An antibody Fv against the NAD/NADP transhydrogenase alpha subunit

The starting design was an antibody Fv, a heavy and a light variable domain, whose binding loops sat across a helical patch, nearby loops and both ends of the target sequence. That target came from the NAD/NADP transhydrogenase alpha subunit.

Target: MPAMNFIVCWPDGSKDICYSPSTAISNHLQTGHDYRVEEFVLLATRALDEASERVKAKFGYYCSSAMDQFAAITLKARQFSAEQTVIVESIHAAEA

Starting design: VH: QITLKESGPTLVKPTQTLTLTCTVSGFSLTHFLVHWIRQPPGKALEWLGVILSPRNPRYNAAFMSRLTITKDNSKNQVVLTMNNMDPVDTATYYCARALGWDGKFEYWGQGTLVTVSS VL: DIQMTQSPSSLSASVGDRVTITCKASQDIGDELAWYQQKPGKAPKLLIYDASTRATGVPDRFSGSGYGTDFTFTISSLQPEDIATYFCQQDDEVPFTFGQGTKLEIK

Folding the sequences together gives this model.
């Protein structure tokens, strides 16, 4: 399962290139869908936790990149109200 | 273009320490794992280990007492050190990039044959 | 450690034949099974991962199936360029382990 990038467009129009260590993100998020900020954070958290648990099962240690991504999403989301809209612009295999 | 290349000595004497460097290009070592894998002549591949983060390597228990893997993200390098080499350690040594945080090896270096003999 | 046992160790087949190779894991590995092709003097090439997913650029004649402990790799119509050794590998847990390989020759 390849590592993934997902592009997030926040309510202020800013975009972040986010990272997931596996394809689990595609099981929880859809491209082009309007999420409430609160809903997006919940779904992204579940996806990154699933990916990190898969890494832990394989290597006996959690995925630091998944934890870093979760922290970045949580911090950014604090700038907005729960009812504002977040769009996942794209989800694709990470190349670099 | 994604590339990996192993470099280091091709002949070592028994009891000496082997140091191999994997130089990578076209991807970030912060996002992709590079593993070390070896193949003794005519035998199956053996996974040696990986470094998940600077302080967090994982090693095959069969080699764990002799094996150190480190990485330098800024130099695009992953380094294998194996102590106390023995003739049975003669093998082609590969570095390989996995698809994700897993062991699905899509990109391989060309490999380097390391011969351990007197 | 998870042992991977391949069968057969070698086989000879004609161009156009259907070729089947099996791999058995010593414990349940779910779908965490890959198949590689290796030609003499070359690094392995990933063909199939997660039991049944073809890697990018791999021709449709290569396929895989299975779940748990029993896995099958198939070449639907053997081509001359498919002469190689094929082997399975589990990545369910470290240490990742490889089958001993199946040498494929063309009659």
């Amino acid at each position: 399962m390849p590592a993934m990038n997902f592009i997030v467009c926040w309510p202020d129009g800013s975009k972040d290139i986010c990272y997931s260590p596996s394809t689990a993100i595609s099981n929880h998020l859809q491209t082009g869908h309007d999420y409430r900020v609160e809903e997006f954070v919940l779904l992204a958290t579940r996806a990154l936790d699933e990916a990190s648990e898969r890494v832990k099962a394989k290597f006996g240690y959690y995925c630091s990149s998944a934890m870093d991504q979760f922290a970045a999403i949580t911090l950014k989301a604090r700038q907005f109200s729960a009812e504002q809209t977040v769009i996942v612009e794209s989800i694709h295999a990470a190349e670099a | 273009q994604i590339t990996l290349k192993e470099s280091g000595p091709t002949l070592v004497k028994p009891t000496q320490t082997l140091t191999l460097t994997c130089t990578v290009s076209g991807f970030s070592l912060t996002h992709f794992l590079v593993h070390w894998i070896r193949q003794p002549p005519g035998k199956a591949l053996e996974w040696l280990g990986v470094i998940l983060s600077p302080r967090n390597p994982r090693y095959n228990a069969a080699f764990m007492s002799r094996l150190t893997i480190t990485k330098d993200n800024s130099k695009n390098q992953v380094v294998l050190t194996m102590n106390n080499m023995d003739p049975v350690d003669t093998a082609t040594y590969y570095c390989a990039r996995a698809l994700g945080w897993d062991g699905k090896f899509e990109y391989w270096g060309q490999g380097t044959l390391v011969t351990v003999s007197s | 450690d998870i042992q991977m046992t391949q069968s057969p160790s070698s086989l000879s087949a004609s161009v156009g034949d259907r070729v089947t190779i099996t791999c058995k894991a010593s414990q349940d590995i779910g779908d965490e099974l890959a198949w590689y092709q290796q030609k003499p003097g070359k690094a392995p090439k990933l063909l199939i991962y997660d039991a049944s997913t073809r890697a990018t650029g791999v021709p449709d004649r290569f396929s895989g199936s299975g779940y748990g402990t029993d896995f099958t790799f198939t070449i639907s119509s053997l081509q001359p360029e498919d002469i190689a050794t094929y082997f399975c590998q589990q990545d369910d847990e470290v240490p990742f382990t490889f089958g001993q390989g199946t040498k494929l020759e063309i009659k």

Numbering runs sequentially along each chain, rather than by an antibody convention. Target F59 lay among heavy L33, H35, V50, L52 and R58 and light V94 and F96. Beside it, target R54 and K58 formed salt bridges with light E32, and K58 also paired with light D91. Heavy CDR-H3 reached the target's N-terminus, while CDR-H1 covered its C-terminus. All structures and binding effects here are model predictions, not experimental findings.

Each mutant was built from, and compared with, the best design so far, called the template.

1. The swap of W to Y at heavy position 101 was predicted to bind worse. In CDR-H3, the tryptophan had hydrogen-bonded to target Y19 and rested against target P21, V55, C63 and S65. Tyrosine has a smaller ring and may have filled that space less well in this template, but the mutant could not be placed reliably enough to tell.

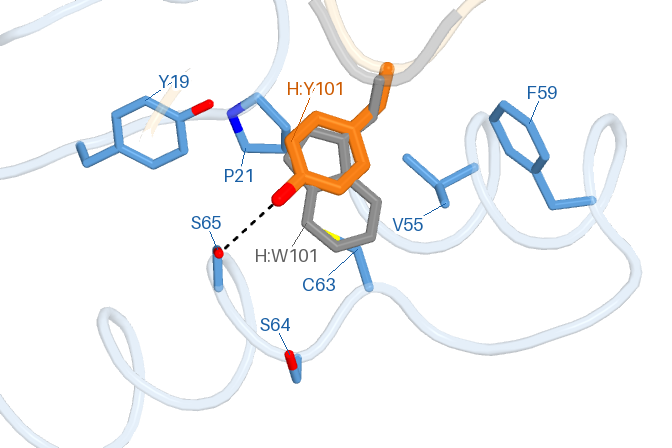
W to Y at heavy position 101, with the old side chain gray, the new one orange, and target residues including Y19, P21, V55 and C63 blue. In every panel, a dashed line is a polar contact in that particular model; the text follows the consensus of the predictions, so the two can differ.

2. Next door, D to Y at heavy position 102 came out far behind in the prediction. The aspartate had hydrogen-bonded to the backbone of target M1 and lain against target K58. The mutant gave no trustworthy structure, so it is only an inference that a bulky ring fitted poorly between them.

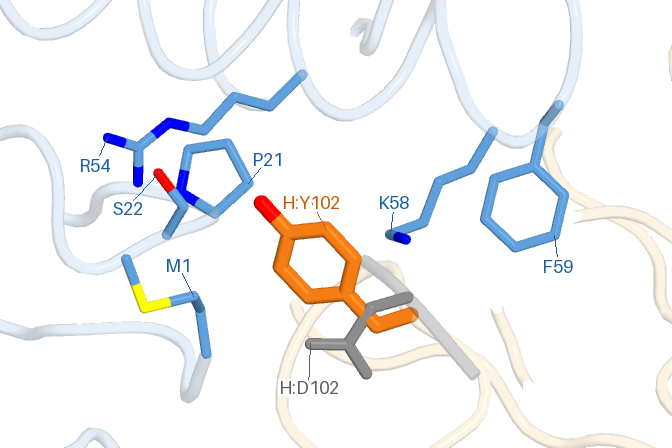
D to Y at heavy position 102, near target M1, R54, K58 and F59.

3. With F to I at heavy position 32, the design was less likely to bind, by the model. This CDR-H1 phenylalanine had covered target A94, E95 and A96. A flat ring may support that tail better than a branched side chain does, although the mutant's own contacts remained uncertain.

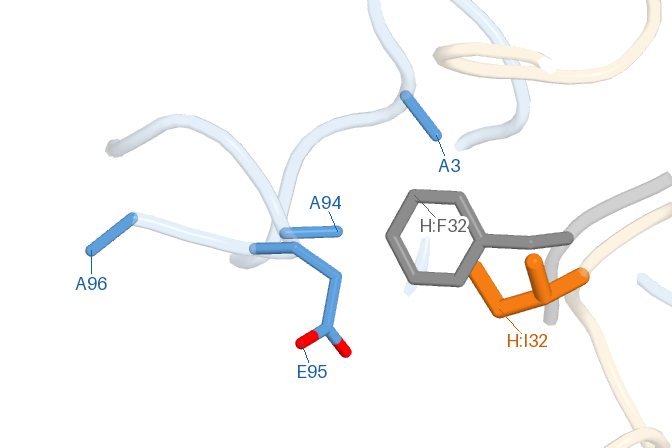
F to I at heavy position 32, beside target A3, A94, E95 and A96.

4. Swapping W to V at heavy position 101 gave a mutant predicted to bind worse. How it sat was unresolved, but valine has neither the tryptophan's reach across target P21, V55 and C63 nor a side-chain group able to hydrogen-bond with target Y19.

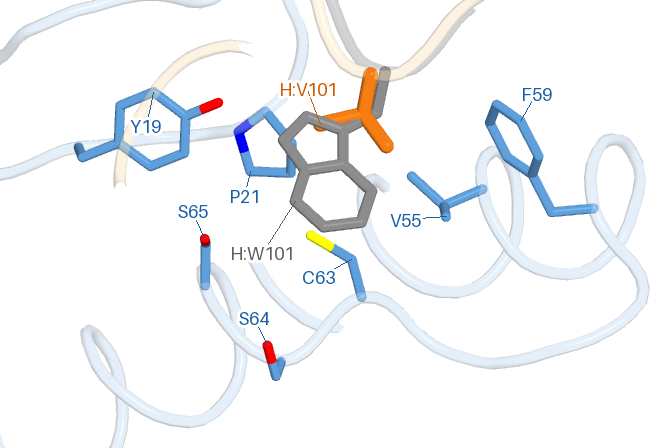
W to V at heavy position 101, among target Y19, P21, V55 and C63.

5. D to N at heavy position 102 came out about level in the prediction, and the template stayed. Asparagine kept the hydrogen bond to the target M1 backbone and the contact with target K58, though heavy L99 slipped off target P2. Set beside the tyrosine result, this suggested that size and hydrogen bonding mattered more here than charge, at least in the starting design.

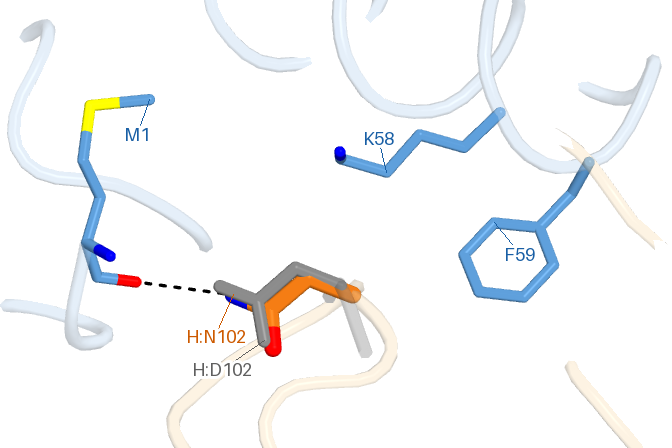
D to N at heavy position 102, with target M1, K58 and F59.

6. The mutant with A to D at heavy position 98 was predicted to bind far better, and became the template. Neither residue made steady contact with the target, but the surroundings changed. Heavy D102 gained a salt bridge to target R54 and a hydrogen bond from its backbone to target K58, and light F96 settled against that lysine. Backbone hydrogen bonds from heavy S28 to target A96 and from light V94 to target K58 were lost. The aspartate probably acted indirectly, perhaps by shaping CDR-H3 or by making the loop more negative opposite a positive patch.

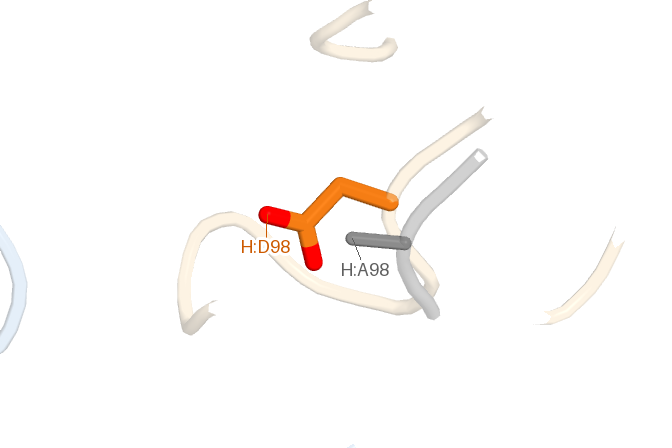
A to D at heavy position 98, with no target residue close enough to draw.

7. In CDR-H2, N to R at heavy position 56 came out ahead in the prediction and was carried forward. Arginine lay against target Y61, as asparagine had, and the backbone of neighbouring heavy P57 gained a hydrogen bond to that tyrosine. Arginine's long chain and flat tip suit an aromatic face, and may have helped seat the loop.

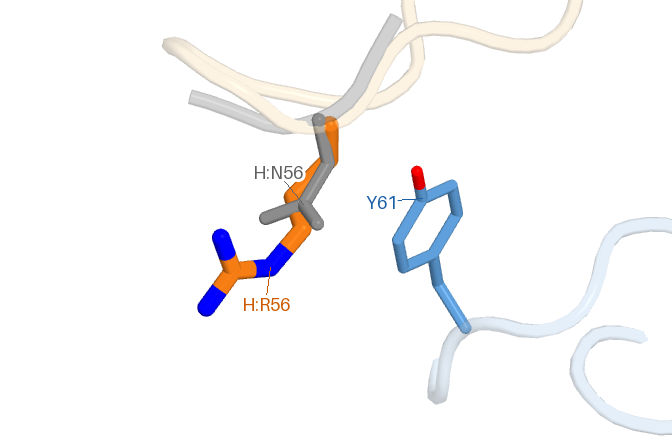
N to R at heavy position 56, next to target Y61.

8. W to Y at heavy position 101, together with F to L at light position 96, made the design more likely to bind, by the model, and both swaps entered the template. Tyrosine kept the contacts with target P21, V55 and C63 but not the hydrogen bond to target Y19. Leucine gave up the phenylalanine's contacts with target K58 and F59. Heavy D102 gained a salt bridge to target K58 and packed against target M1 instead of R54, while light Y49 met target P2. Heavy L99 left target M1, and heavy G100 lost its backbone hydrogen bond to target R54. The same tyrosine had fallen behind on its own, so context seemed to matter, but whether the leucine or the earlier swaps made the difference was not isolated.

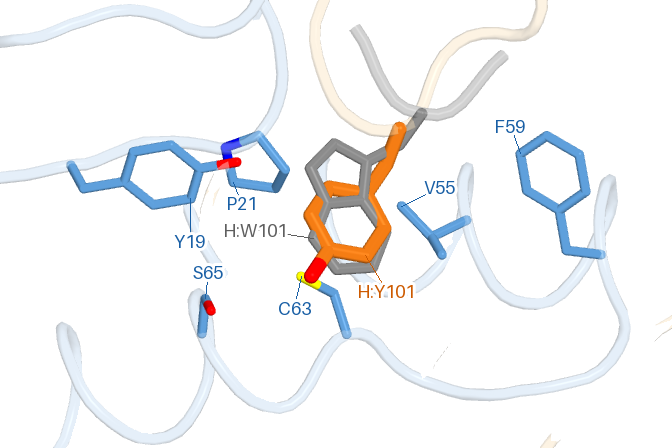
W to Y at heavy position 101, facing target Y19, P21, V55 and C63.

9. H to I at heavy position 31 was predicted to bind far worse. Isoleucine preserved the packing and backbone hydrogen bond with target Y19, but lost the histidine's hydrogen bond to the backbone of target A96. Heavy L33 also lost touch with target F59. A polar side chain here may have helped hold CDR-H1 against the target's tail, which a hydrocarbon could not do in the same way.

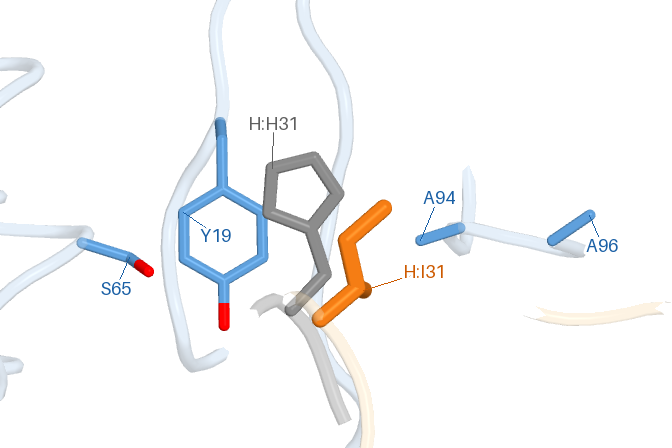
H to I at heavy position 31, near target Y19, S65, A94 and A96.

10. Pairing R to F at heavy position 56 with D to E at light position 91 left the mutant far behind in the prediction. Phenylalanine still touched target Y61, but the hydrogen bond from heavy P57 to that residue disappeared. Glutamate kept its backbone hydrogen bond to target K58 and lost the salt bridge, perhaps because the extra carbon carried the charge out of position. Either swap, or both, could have been responsible.

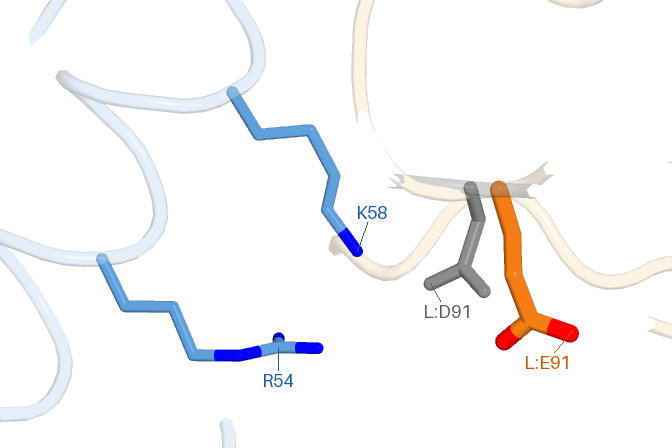
D to E at light position 91, with target R54 and K58.

11. A mutant combining H to W at heavy position 35 and E to N at light position 32 was far less likely to bind, by the model. Tryptophan stayed against target F59, while the neutral asparagine lost the glutamate's salt bridges to target R54 and K58. Heavy D102 lost its own bridge to K58 and its packing on target M1, and heavy Y101 left target P21. New contacts elsewhere, with target A96, Y61 and R54, did not compensate. Lost charge pairing was a plausible cause, though crowding by the tryptophan could not be excluded.

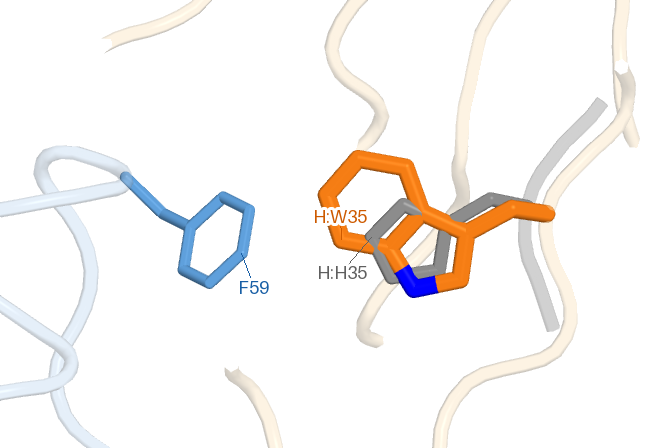
H to W at heavy position 35, beside target F59.

12. G to T at heavy position 103 came out far behind in the prediction. Glycine had only grazed target F59, whereas threonine pressed against target K58 and F59 and hydrogen-bonded to the lysine. Meanwhile, heavy H35 left F59, and hydrogen bonds from heavy H31 to target A96 and from the heavy D102 backbone to K58 vanished. The loop may have needed glycine's small size or flexibility, so that new local contacts came at the expense of the wider fit.

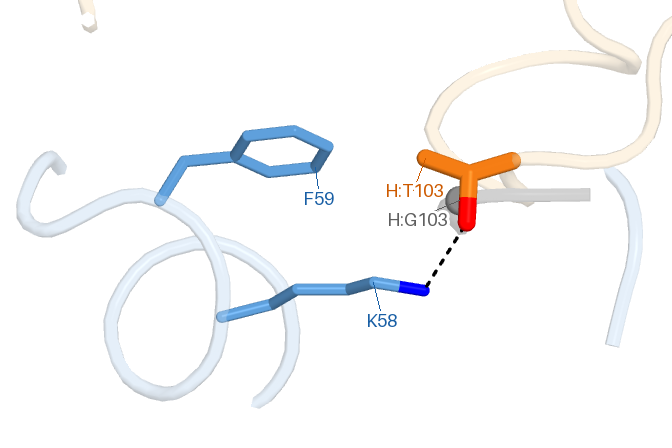
G to T at heavy position 103, with target K58 and F59.

13. In CDR-L2, D to E at light position 50 was predicted to bind about as well as the template, and was not kept. Glutamate retained the hydrogen bond to the target M1 backbone and added packing on that residue, while light Y49 lost contact with target P2. The gain and loss may have roughly cancelled.

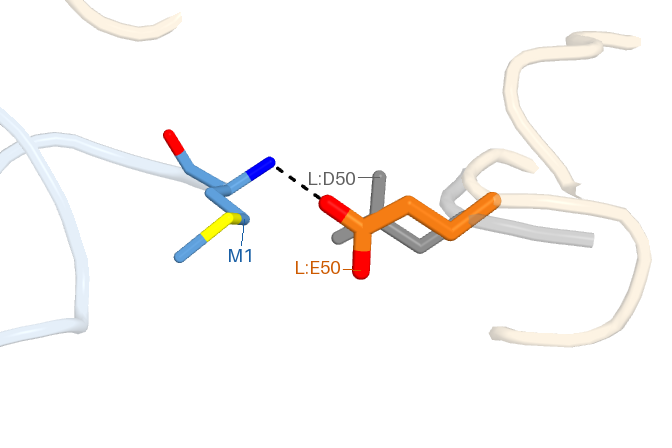
D to E at light position 50, next to target M1.

14. With D to G at heavy position 98, the mutant was predicted to bind far worse. Aspartate had merely brushed target F59, and glycine made no lasting contact. Yet heavy D102 lost its hydrogen bond and packing with target M1, along with its backbone hydrogen bond to target K58, while heavy R58 gained contact with target Y61. This again suggested that heavy D98 organized CDR-H3 indirectly.

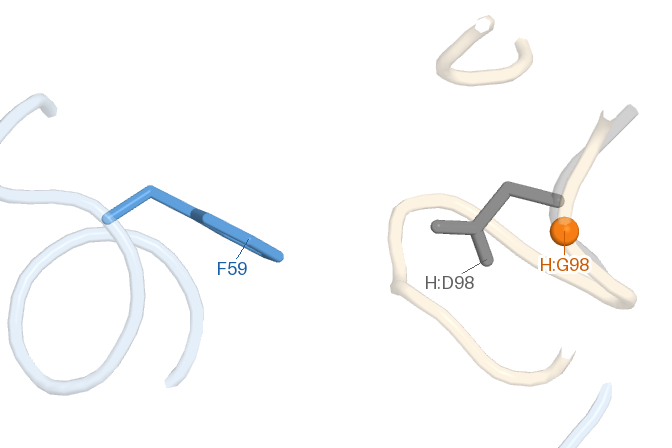
D to G at heavy position 98, near target F59.

15. L to Y at heavy position 99 made the design far less likely to bind, by the model. Tyrosine touched target M1 as well as P2, but the leucine's backbone-to-backbone hydrogen bond with target A3 was gone. Light Y49 also left target P2, and light E32 lost its salt bridge to target K58, although heavy K104 no longer sat close to that like charge. The larger ring may have pushed the target's N-terminus out of register.

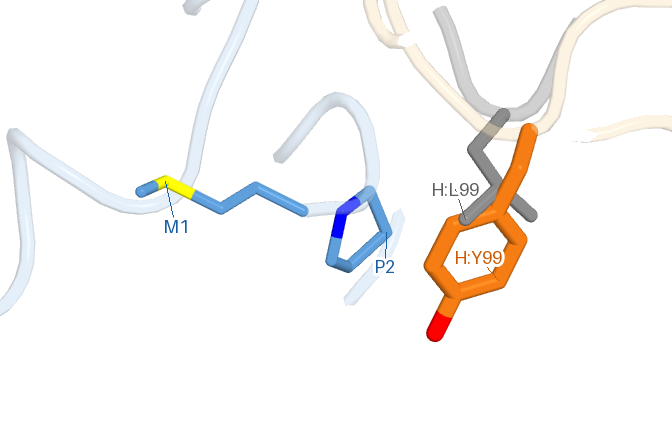
L to Y at heavy position 99, with target M1 and P2.

The best design overall was mutant 8, which had a confidently modelled interface and was predicted to bind far better than the start. It carried N to R at heavy position 56, A to D at heavy position 98, W to Y at heavy position 101 and F to L at light position 96.

Final design: VH: QITLKESGPTLVKPTQTLTLTCTVSGFSLTHFLVHWIRQPPGKALEWLGVILSPRRPRYNAAFMSRLTITKDNSKNQVVLTMNNMDPVDTATYYCARDLGYDGKFEYWGQGTLVTVSS VL: DIQMTQSPSSLSASVGDRVTITCKASQDIGDELAWYQQKPGKAPKLLIYDASTRATGVPDRFSGSGYGTDFTFTISSLQPEDIATYFCQQDDEVPLTFGQGTKLEIK

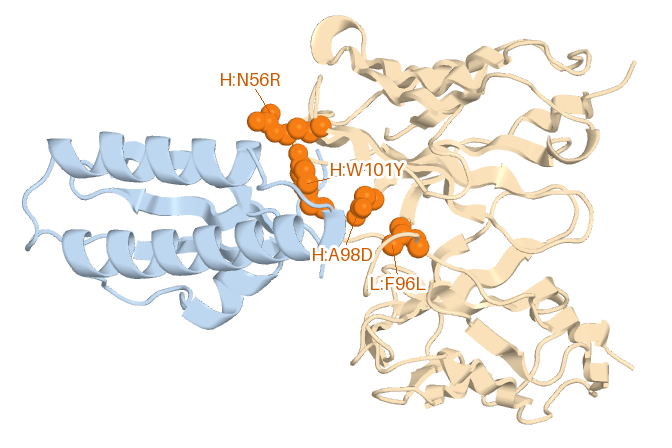
The whole final complex, with the target pale blue, the binder pale orange, and side chains that differ from the start as orange spheres.

So what did this target want from a binder? The predictions favored acidic side chains around target R54 and K58, supplied by light E32, light D91 and heavy D102, although asparagine served about as well at heavy 102 in the starting design. They also favored aspartate at heavy 98 and glycine at heavy 103, apparently to support the loop. In the preferred design, target F59 stayed enclosed by heavy L33, H35, V50, L52 and R58 and light V94, and target Y61 met an arginine at heavy 56.

Against target P21, V55 and C63, the predictions favored an aromatic ring at heavy 101: tryptophan at first, and tyrosine only alongside the other retained swaps. At the target's N-terminus they preferred leucine at heavy 99 and accepted either acid at light 50. At its C-terminus they preferred a hydrogen-bonding histidine at heavy 31 and a phenylalanine at heavy 32. The things to avoid, by the model, were added bulk at heavy 99, 102 or 103, branched aliphatic replacements at heavy 31, 32 or 101, and probably any swap that broke the salt bridges to target R54 and K58.